# Substitutions in an antibody Fv against a bacterial FERM domain-containing protein

The target is a bacterial FERM domain-containing protein, or possibly one domain of it: MTRTESLRVQRYLREKFGNEEFLVKERRPSDGTAEVLLGDEFMGVVYRDEDEGEISFAFHMTILDMDLPEMS

The starting Fv, numbered sequentially along each chain: VH: EVQLVQSGAEVKKPGSSVKVSCKASGGSFRSSASSWVRQAPGQGLEWMGAILLSRGTTNYAQKFQGRVTITADESTSTAYMELSSLRSEDTAVYYCARYYFIKYPSSYWGQGTLVTVSS VL: NFMLTQPHSVSESPGKTVTISCTRSSGSILDGVLQWYQQRPGSAPTTVIYEDSMRPSGVPDRFSGSIDSSSNSASLTISGLKTEDEADYYCQSADYFGTYSVFGGGTKLTVL

Computed backbone of the complex, before any changes:
């Protein structure tokens, strides 16, 4: 993930979800990924994917069972 | 379209205060930041401070800390900058800028307000 | 705190390409989001590049912006120079929410 790609994905997420608090920050040192945050909360990871000449950006968010609302 | 309109030129005496207004038409108030930038005659752009309109939080350049107050009024979509204890060195054109985080993402600039501190 | 350093002036002929540099003195250029502004004499600034490399609507694609982490700098490149491009150009680094920023000293572009 380049800086330019990170800022473009950030703009997309802000517009798509109507929320200016989305941040997409490429990792330093670079490992090809970027972190997605909502405010200060880590939401997941984005990376550039290229398959059969098509470029996409995959946003992976892991939702842990322990973070789900408790069943009573 | 986003358009920013500032209050008119002012002539002030040393030691007094000035309050400049900046009204935005168009754009979302809460998904933006309002900043103030001044330009003395023949000089470059100097950032003074900003307010994040979603939270009302302000930040000021160290040079202006204690003399500048930036506020906003959501009902009129207007931001204000007040500069106190004016000196001749404060003679400048004062610009407001509004940065929109979601729609129309860039800085939009007001027309500028000339503040002259009489010598 | 940090400073952004631009050349005081640059000049080039119509139809040619010019690049204006913006070098950060301390910390990483990647710690802020870069904008570029054009200011003609007697006028308010206007945005020609936001978020490092994006063009607002109405800005021609001969304006481009880039970041170079190895030289700790940003660049504005204007190709196919026109006489109407003669202006002062300022870079700005802002935090991700636009609540703190620094301006470069400005560059006077002359189109000869």
């Amino acid at each position: 993930m380049t800086r330019t790609e990170s800022l473009r994905v950030q703009r997309y997420l802000r517009e798509k979800f109507g929320n200016e608090e989305f941040l997409v920050k490429e990792r330093r040192p670079s490992d090809g990924t970027a972190e997605v945050l909502l405010g200060d909360e880590f939401m997941g990871v984005v990376y550039r994917d290229e398959d059969e000449g098509e470029i996409s950006f995959a946003f992976h968010m892991t939702i842990l069972d322990m973070d789900l609302p408790e069943m009573s | 379209e986003v358009q920013l309109v500032q209050s008119g030129a002012e002539v002030k005496k040393p030691g007094s205060s000035v309050k400049v207004s900046c009204k935005a038409s168009g754009g979302s108030f809460r998904s933006s930041a309002s900043s103030w930038v001044r330009q003395a005659p023949g000089q470059g752009l100097e950032w003074m401070g900003a307010i994040l309109l979603s939270r009302g939080t302000t930040n000021y350049a160290q040079k202006f800390q204690g003399r500048v107050t930036i506020t906003a009024d959501e009902s009129t979509s207007t931001a204000y900058m007040e500069l106190s204890s004016l000196r001749s060195e404060d003679t400048a054109v004062y610009y407001c800028a509004r940065y929109y985080f979601i729609k129309y993402p860039s800085s939009y600039w007001g027309q500028g307000t000339l503040v002259t501190v009489s010598s | 705190n940090f400073m952004l350093t631009q050349p005081h002036s640059v000049s080039e002929s119509p139809g040619k390409t010019v690049t204006i540099s913006c070098t950060r003195s301390s910390g990483s250029i990647l710690d802020g989001v870069l904008q570029w502004y054009q200011q003609r004499p007697g006028s308010a600034p206007t945005t020609v590049i936001y978020e490092d490399s994006m063009r607002p609507s109405g800005v021609p694609d001969r304006f481009s912006g880039s970041i170079d982490s190895s030289s700790n700098s940003a660049s504005l490149t204007i190709s196919g120079l026109k006489t109407e491009d003669e202006a002062d150009y300022y870079c700005q680094s802002a935090d991700y929410f636009g609540t703190y920023s620094v301006f470069g000293g400005g560059t006077k572009l002359t189109v000869l």

All structures and binding effects here come from computation rather than measurement.

## Design 1: light-chain Leu30 to Met and Glu51 to Val

Following light-chain Leu30 to Met and Glu51 to Val, the Fv is predicted to bind far less tightly than the start. Leu30 lies against target Arg3 and Arg28, while Glu51 forms a salt bridge with target Arg11. The variant has no reliable pose, but valine cannot supply that charge, a plausible cost. The start remains the working design.

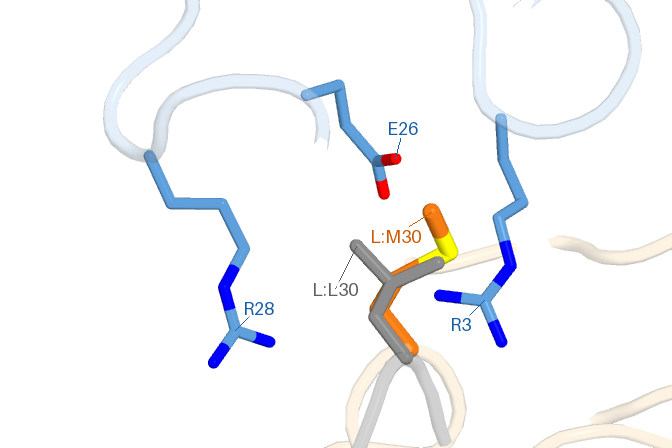
Light-chain Leu30 to Met, overlaid on the earlier pose, with the old side chain gray, the new one orange and target Arg3, Glu26 and Arg28 blue. Dashes in these pictures mark polar contacts in a single prediction; the discussion ignores those that don't recur across predictions.

## Design 2: heavy-chain Ser31 to Thr and Lys103 to Pro

Predicted binding after heavy-chain Ser31 to Thr and Lys103 to Pro is worse than the working design's. Ser31 only grazes target Glu20, and Lys103 has no consistent partner, so the old contacts explain little, and the new pose is uncertain. Proline may constrain CDR-H3 unfavorably. Neither substitution is kept.

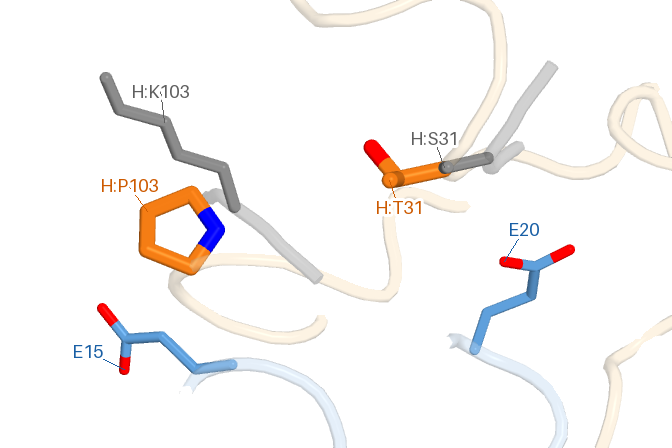
Heavy-chain Ser31 to Thr and Lys103 to Pro, with target Glu15 and Glu20.

## Design 3: light-chain Leu30 to Ile and Phe97 to Ile

Carrying light-chain Leu30 to Ile and Phe97 to Ile, the modelled complex appears less stable, and both are dropped. Leu30 rests on target Arg3 and Arg28, and Phe97 on target Glu21 and Leu23. Isoleucine is also hydrophobic but branches nearer the backbone, so shape may matter, although no dependable pose confirms this.

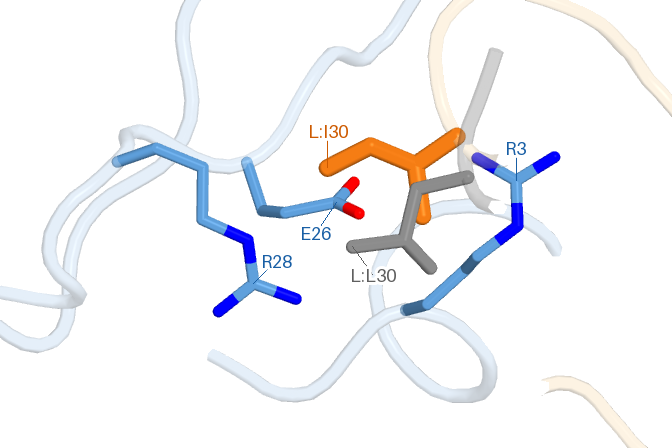
Light-chain Leu30 to Ile, with target Arg3, Glu26 and Arg28.

## Design 4: heavy-chain Arg30 to Ser and Leu52 to Arg

Changing heavy-chain Arg30 to Ser and Leu52 to Arg is predicted to improve binding greatly. Leu52 has no lasting contact, whereas Arg52 reaches from CDR-H2 to form salt bridges with target Glu20 and Glu21. Position 30 skims target Glu20 either way, so the new charge pairing is the likelier cause.

Light-chain Tyr96 loses its hydrogen bond to target Arg3, and light-chain Phe97 leaves target Glu21. Both substitutions enter the working design.

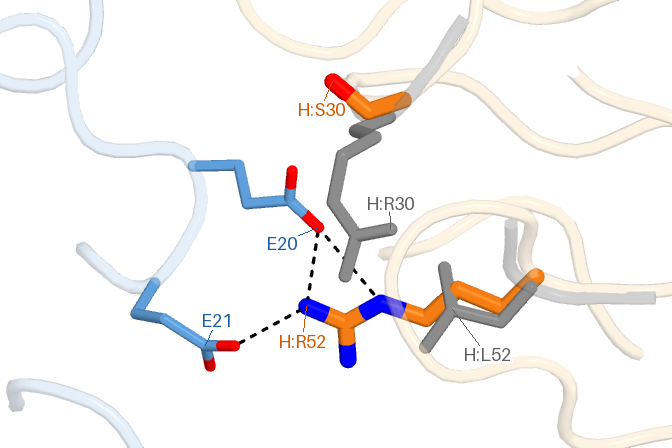
Heavy-chain Arg30 to Ser and Leu52 to Arg, with target Glu20 and Glu21.

## Design 5: heavy-chain Ser54 to Trp and Phe101 to Lys

Think of heavy-chain Ser54 to Trp and Phe101 to Lys as a large predicted downgrade. Ser54 hydrogen-bonds to target Glu20, while Phe101 leans on that glutamate and makes a backbone hydrogen bond to target Arg11. No clear pose emerges, but tryptophan may crowd the site and lysine may repel the arginine. Both are discarded.

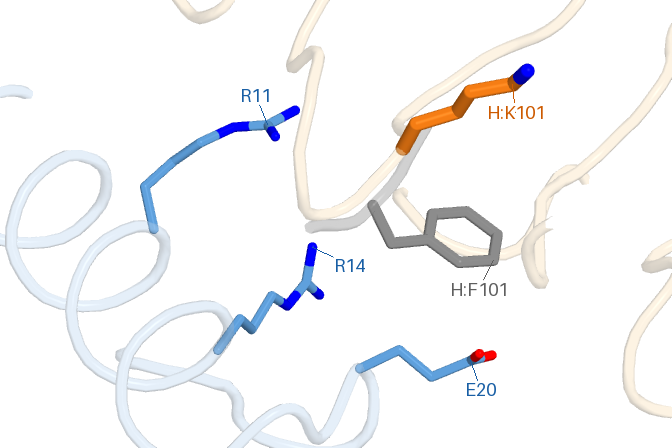
Heavy-chain Phe101 to Lys, overlaid on the earlier pose, with target Arg11, Arg14 and Glu20.

## Design 6: light-chain Asp31 to Gly and Asp52 to Arg

With light-chain Asp31 to Gly and Asp52 to Arg installed, the Fv is expected to be a far inferior binder. Asp31 pairs with target Arg28, and Asp52 with target Arg3 while also touching target Leu7. The new contacts are uncertain, but removing one negative charge and reversing another probably spoils this match. The aspartates stay.

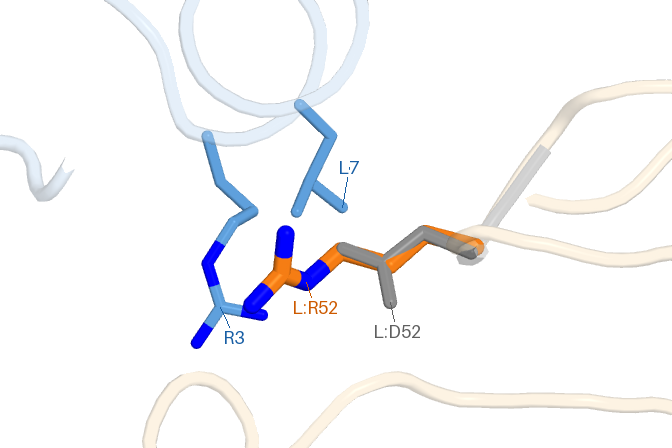
Light-chain Asp52 to Arg, overlaid on the earlier pose, with target Arg3 and Leu7.

## Design 7: heavy-chain Ser31 to Thr and Lys103 to Pro

Following heavy-chain Ser31 to Thr and Lys103 to Pro, now on the updated working design, the Fv is again predicted to bind less tightly. Thr31 loses a faint contact with target Glu20, while Pro103 brushes target Arg11, as lysine does, and Glu15.

Light-chain Tyr96 gains hydrogen bonds, but heavy-chain Ile102 loses its backbone bond to target Arg11 and its packing against target Glu20, suggesting that proline disturbs its neighbor. The pair is left out.

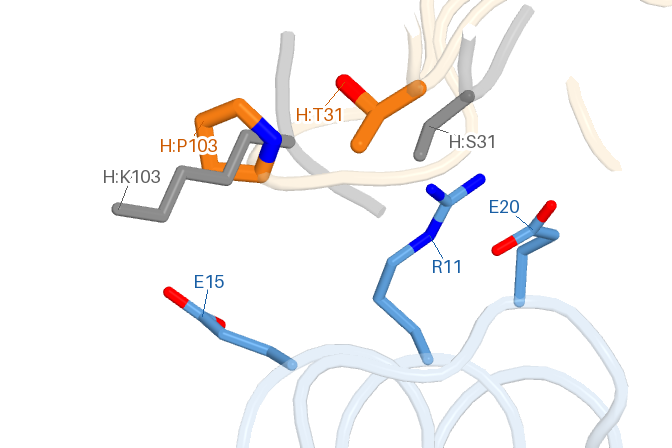
Heavy-chain Ser31 to Thr and Lys103 to Pro, with target Arg11, Glu15 and Glu20.

## Design 8: heavy-chain Arg55 to Lys and Pro105 to Ala

Computed binding after heavy-chain Arg55 to Lys and Pro105 to Ala is worse, so neither carries forward. Lys55 preserves the salt bridge to target Glu21, and Ala105 meets target Arg11 more fully than proline does. However, heavy-chain Ile102 loses its backbone bond to target Arg11, and light-chain Asp52 leaves target Leu7. Pro105 may help hold CDR-H3 in shape.

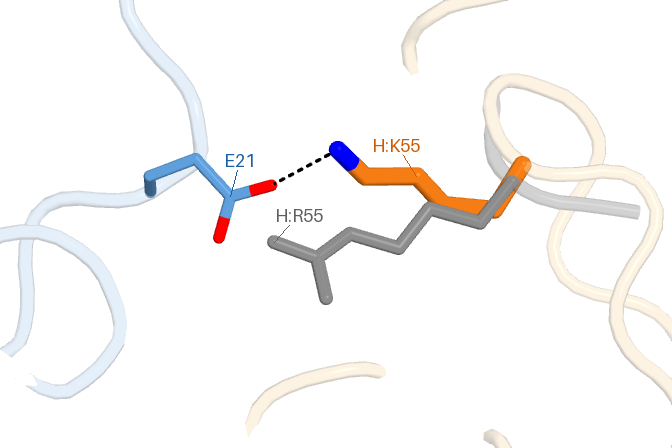
Heavy-chain Arg55 to Lys, with target Glu21.

## Design 9: light-chain Ser53 to Thr and Gly98 to Tyr

Carrying light-chain Ser53 to Thr and Gly98 to Tyr, the modelled complex appears more stable. Before and after, position 53 only grazes target Thr4 and position 98 has no regular partner, so the effect looks indirect.

Light-chain Tyr96 gains a hydrogen bond to target Arg3 and a backbone bond to target Arg14, and light-chain Phe97 returns to target Glu21. Replacing flexible glycine may steady CDR-L3, although some contacts with target Leu7, Arg11 and Arg14 disappear elsewhere. Both substitutions join the working design.

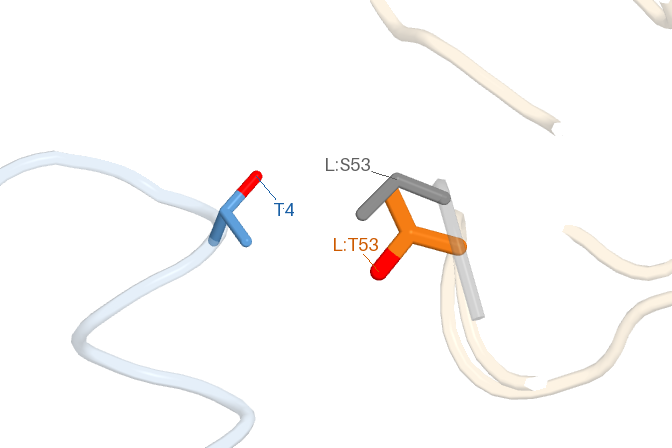
Light-chain Ser53 to Thr, with target Thr4.

## Design 10: heavy-chain Arg52 to Lys and light-chain Ile29 to Glu

Changing heavy-chain Arg52 to Lys and light-chain Ile29 to Glu is predicted to impair binding. Lys52 still bridges target Glu20 and Glu21, and Glu29 trades a glancing contact with target Arg3 for a salt bridge to target Arg28. Yet light-chain Ser28 and Leu30 both let go of Arg28, so the new bridge may displace useful contacts. Neither is retained.

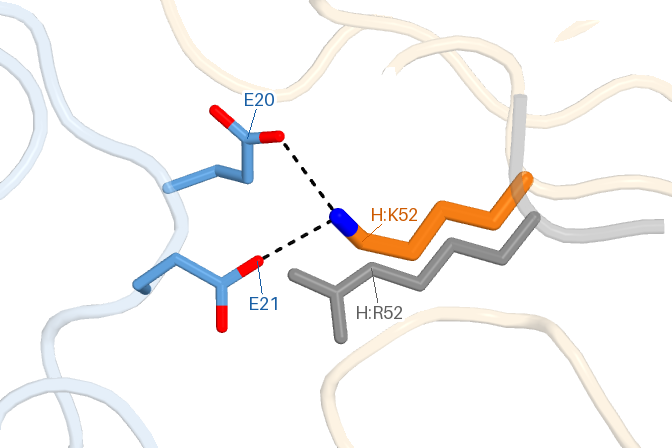
Heavy-chain Arg52 to Lys, with target Glu20 and Glu21.

## Design 11: heavy-chain Phe101 to Tyr and Ile102 to Gln

Think of heavy-chain Phe101 to Tyr and Ile102 to Gln as a predicted downgrade. Tyr101 stays against target Glu20, while the backbone bond to target Arg11 passes from position 101 to Gln102. Packing at 102 shifts from target Gly18 and Asn19 to Arg14 and Gly18. With contacts also gained elsewhere, the cause is unclear, though burying more polar groups may be costly. The working design stands.

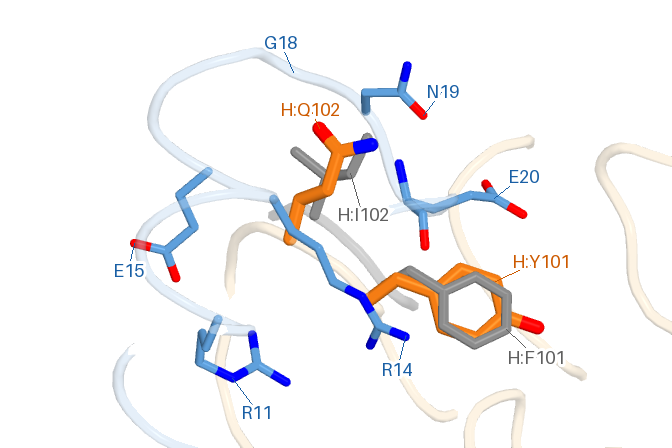
Heavy-chain Phe101 to Tyr and Ile102 to Gln, with target Arg11, Arg14, Gly18, Asn19 and Glu20.

## Design 12: light-chain Asp52 to Trp and Phe97 to Tyr

With light-chain Asp52 to Trp and Phe97 to Tyr installed, the Fv is expected to be a much poorer binder. Tryptophan cannot reproduce aspartate's salt bridge to target Arg3, and tyrosine adds a hydroxyl to a ring resting on target Glu21 and Leu23. Either could hurt, and the variant cannot be placed with confidence. Both are dropped.

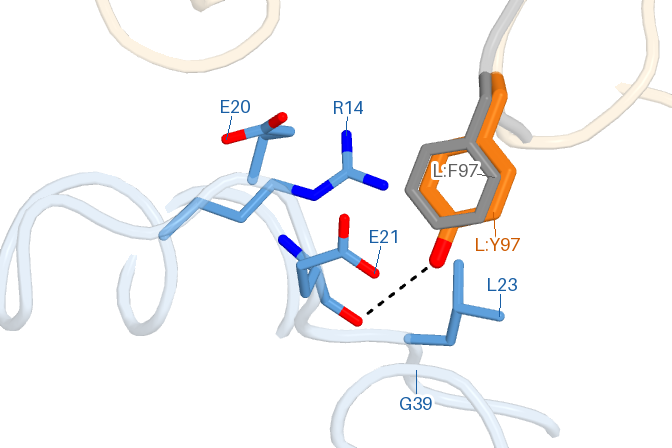
Light-chain Phe97 to Tyr, with target Arg14, Glu20, Glu21, Leu23 and Gly39.

## Design 13: light-chain Ile29 to Phe and Gly32 to Leu

Following light-chain Ile29 to Phe and Gly32 to Leu, the Fv is predicted to bind less tightly. Phe29 turns a marginal contact with target Arg3 into a backbone hydrogen bond, and Leu32 keeps glycine's. However, light-chain Leu30 and Tyr96 each lose a contact with that arginine, and light-chain Ser28 releases target Arg28. The added bulk may rearrange CDR-L1, and neither is kept.

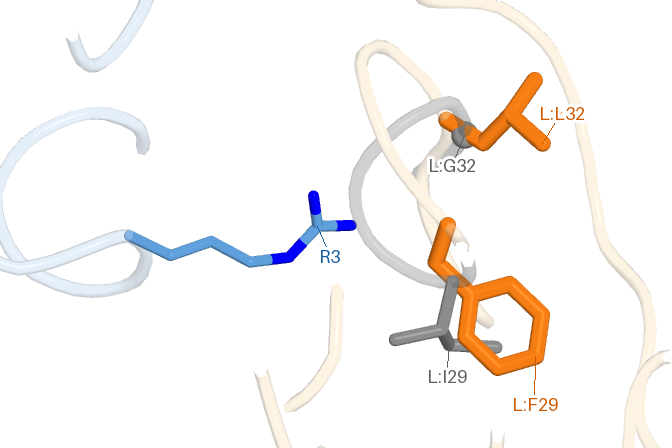
Light-chain Ile29 to Phe and Gly32 to Leu, with target Arg3.

## Design 14: heavy-chain Arg52 to Gly and light-chain Phe97 to Asn

Predicted binding after heavy-chain Arg52 to Gly and light-chain Phe97 to Asn is far worse. Neither new residue holds on to the target, so the arginine's bridges to target Glu20 and Glu21 vanish along with the ring's packing against target Glu21 and Leu23. These neighboring losses probably compound each other. The pair is discarded.

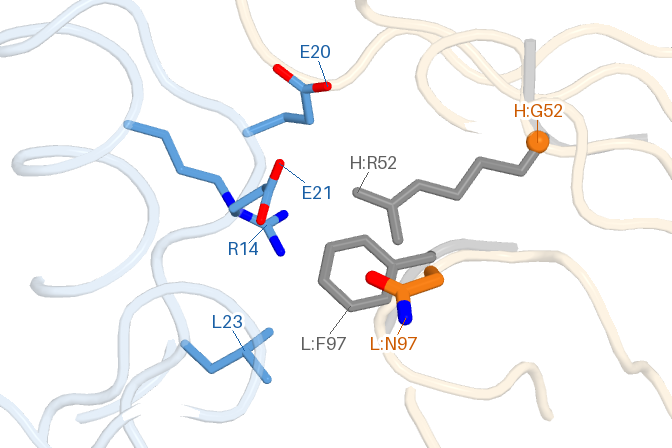
Heavy-chain Arg52 to Gly and light-chain Phe97 to Asn, with target Arg14, Glu20, Glu21 and Leu23.

## Design 15: heavy-chain Arg52 to Ser and Tyr99 to Asn

Carrying heavy-chain Arg52 to Ser and Tyr99 to Asn, the modelled complex appears far less stable. Ser52 gives up the bridges to target Glu20 and Glu21, and Asn99 loses tyrosine's hydrogen bond to target Arg11. Both replacements are polar but seem too short to reach those partners. The working design is unchanged.

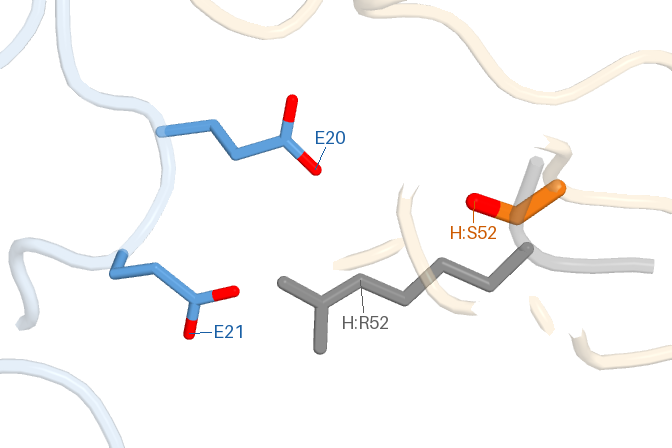
Heavy-chain Arg52 to Ser, with target Glu20 and Glu21.

## Design 16: heavy-chain Arg52 to Tyr and Ile102 to Ser

Changing heavy-chain Arg52 to Tyr and Ile102 to Ser is predicted to impair binding severely. Tyr52 reaches target Glu20 and Glu21, but with hydrogen bonds in place of salt bridges, hinting that charge matters as well as reach. Ser102 exchanges isoleucine's packing against target Gly18 and Asn19 for Arg14 and Glu15, adding a backbone bond to target Arg11. Neither carries forward.

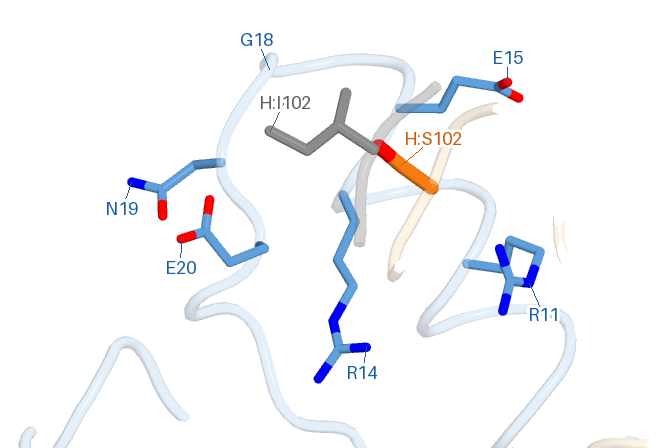
Heavy-chain Ile102 to Ser, with target Arg11, Arg14, Glu15, Gly18 and Asn19.

## Design 17: heavy-chain Tyr99 to Arg and Phe101 to Leu

Think of heavy-chain Tyr99 to Arg and Phe101 to Leu as a downgrade in computed binding. Arg99 loses the hydrogen bond to target Arg11, whose like charge may repel it. Leu101 still lies against target Glu20, but its backbone bond moves from target Arg11 to Arg14. A looser hold on Arg11 may explain the result, and both are set aside.

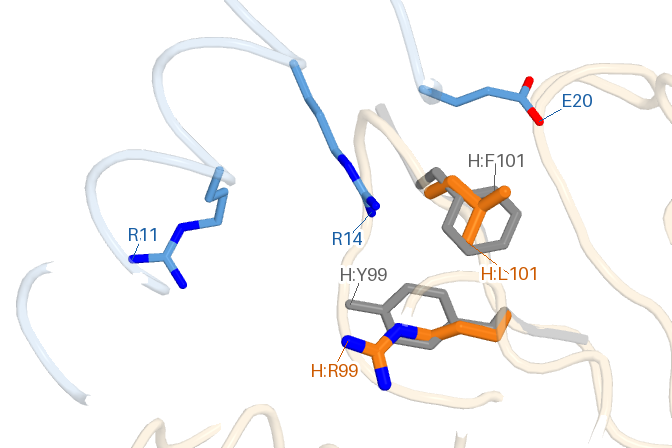
Heavy-chain Tyr99 to Arg and Phe101 to Leu, with target Arg11, Arg14 and Glu20.

## Design 18: heavy-chain Arg52 to Glu and Phe101 to Leu

With heavy-chain Arg52 to Glu and Phe101 to Leu installed, the Fv is expected to be a far inferior binder. No trustworthy pose results, but glutamate would bring a negative charge to where arginine bridges target Glu20 and Glu21. Design 17 shares Leu101 with a smaller setback, which points toward the charge reversal. Neither is adopted.

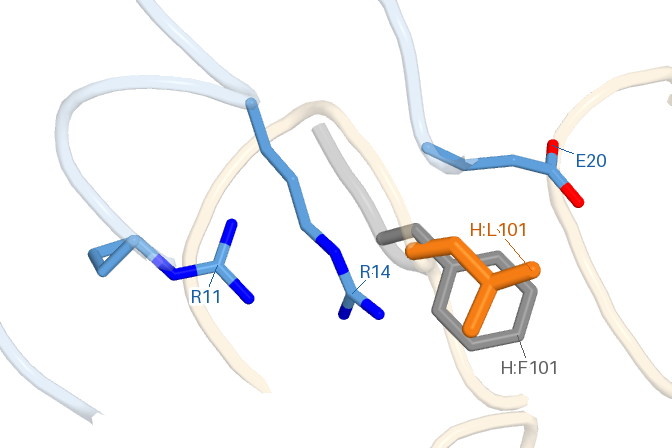
Heavy-chain Phe101 to Leu, overlaid on the earlier pose, with target Arg11, Arg14 and Glu20.

## The substitutions carried forward

Design 9 is the best overall, combining heavy-chain Arg30 to Ser and Leu52 to Arg with light-chain Ser53 to Thr and Gly98 to Tyr. It is predicted to bind far better than the start, with moderate confidence in the modelled interface.

Its sequence is: VH: EVQLVQSGAEVKKPGSSVKVSCKASGGSFSSSASSWVRQAPGQGLEWMGAIRLSRGTTNYAQKFQGRVTITADESTSTAYMELSSLRSEDTAVYYCARYYFIKYPSSYWGQGTLVTVSS VL: NFMLTQPHSVSESPGKTVTISCTRSSGSILDGVLQWYQQRPGSAPTTVIYEDTMRPSGVPDRFSGSIDSSSNSASLTISGLKTEDEADYYCQSADYFYTYSVFGGGTKLTVL

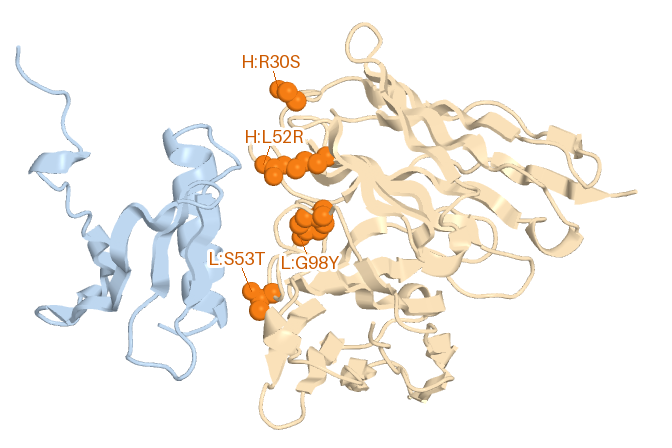
The final complex, with the target pale blue, the binder pale orange and side chains that differ from the start as orange spheres.

## What this target wants from a binder

The predictions favor matching charges on both chains, although paired substitutions leave each position's role an inference. Target Glu20 and Glu21 suit long, positive side chains at heavy-chain 52 and 55, preferably arginine, beside the small, hydrogen-bonding Ser54. Target Arg28, Arg11 and Arg3 suit acidic partners, namely light-chain Asp31, Glu51 and Asp52, respectively.

Around these salt bridges, the models favor aromatic and hydrophobic side chains. On the heavy chain, Tyr99 hydrogen-bonds to target Arg11, while Phe101 and Ile102 cover the target loop from Gly18 to Glu20. On the light chain, Leu30 lies against target Arg3 and Arg28, and Tyr96 and Phe97 meet the target strand around Leu23, perhaps supported by neighboring Tyr98.

The predictions argue against removing or reversing the paired charges, adding bulk at light-chain 29 and 32, making heavy-chain 101 and 102 more polar, and adding proline at heavy-chain 103 or removing it at 105. They favor new contacts that leave the neighboring ones largely intact.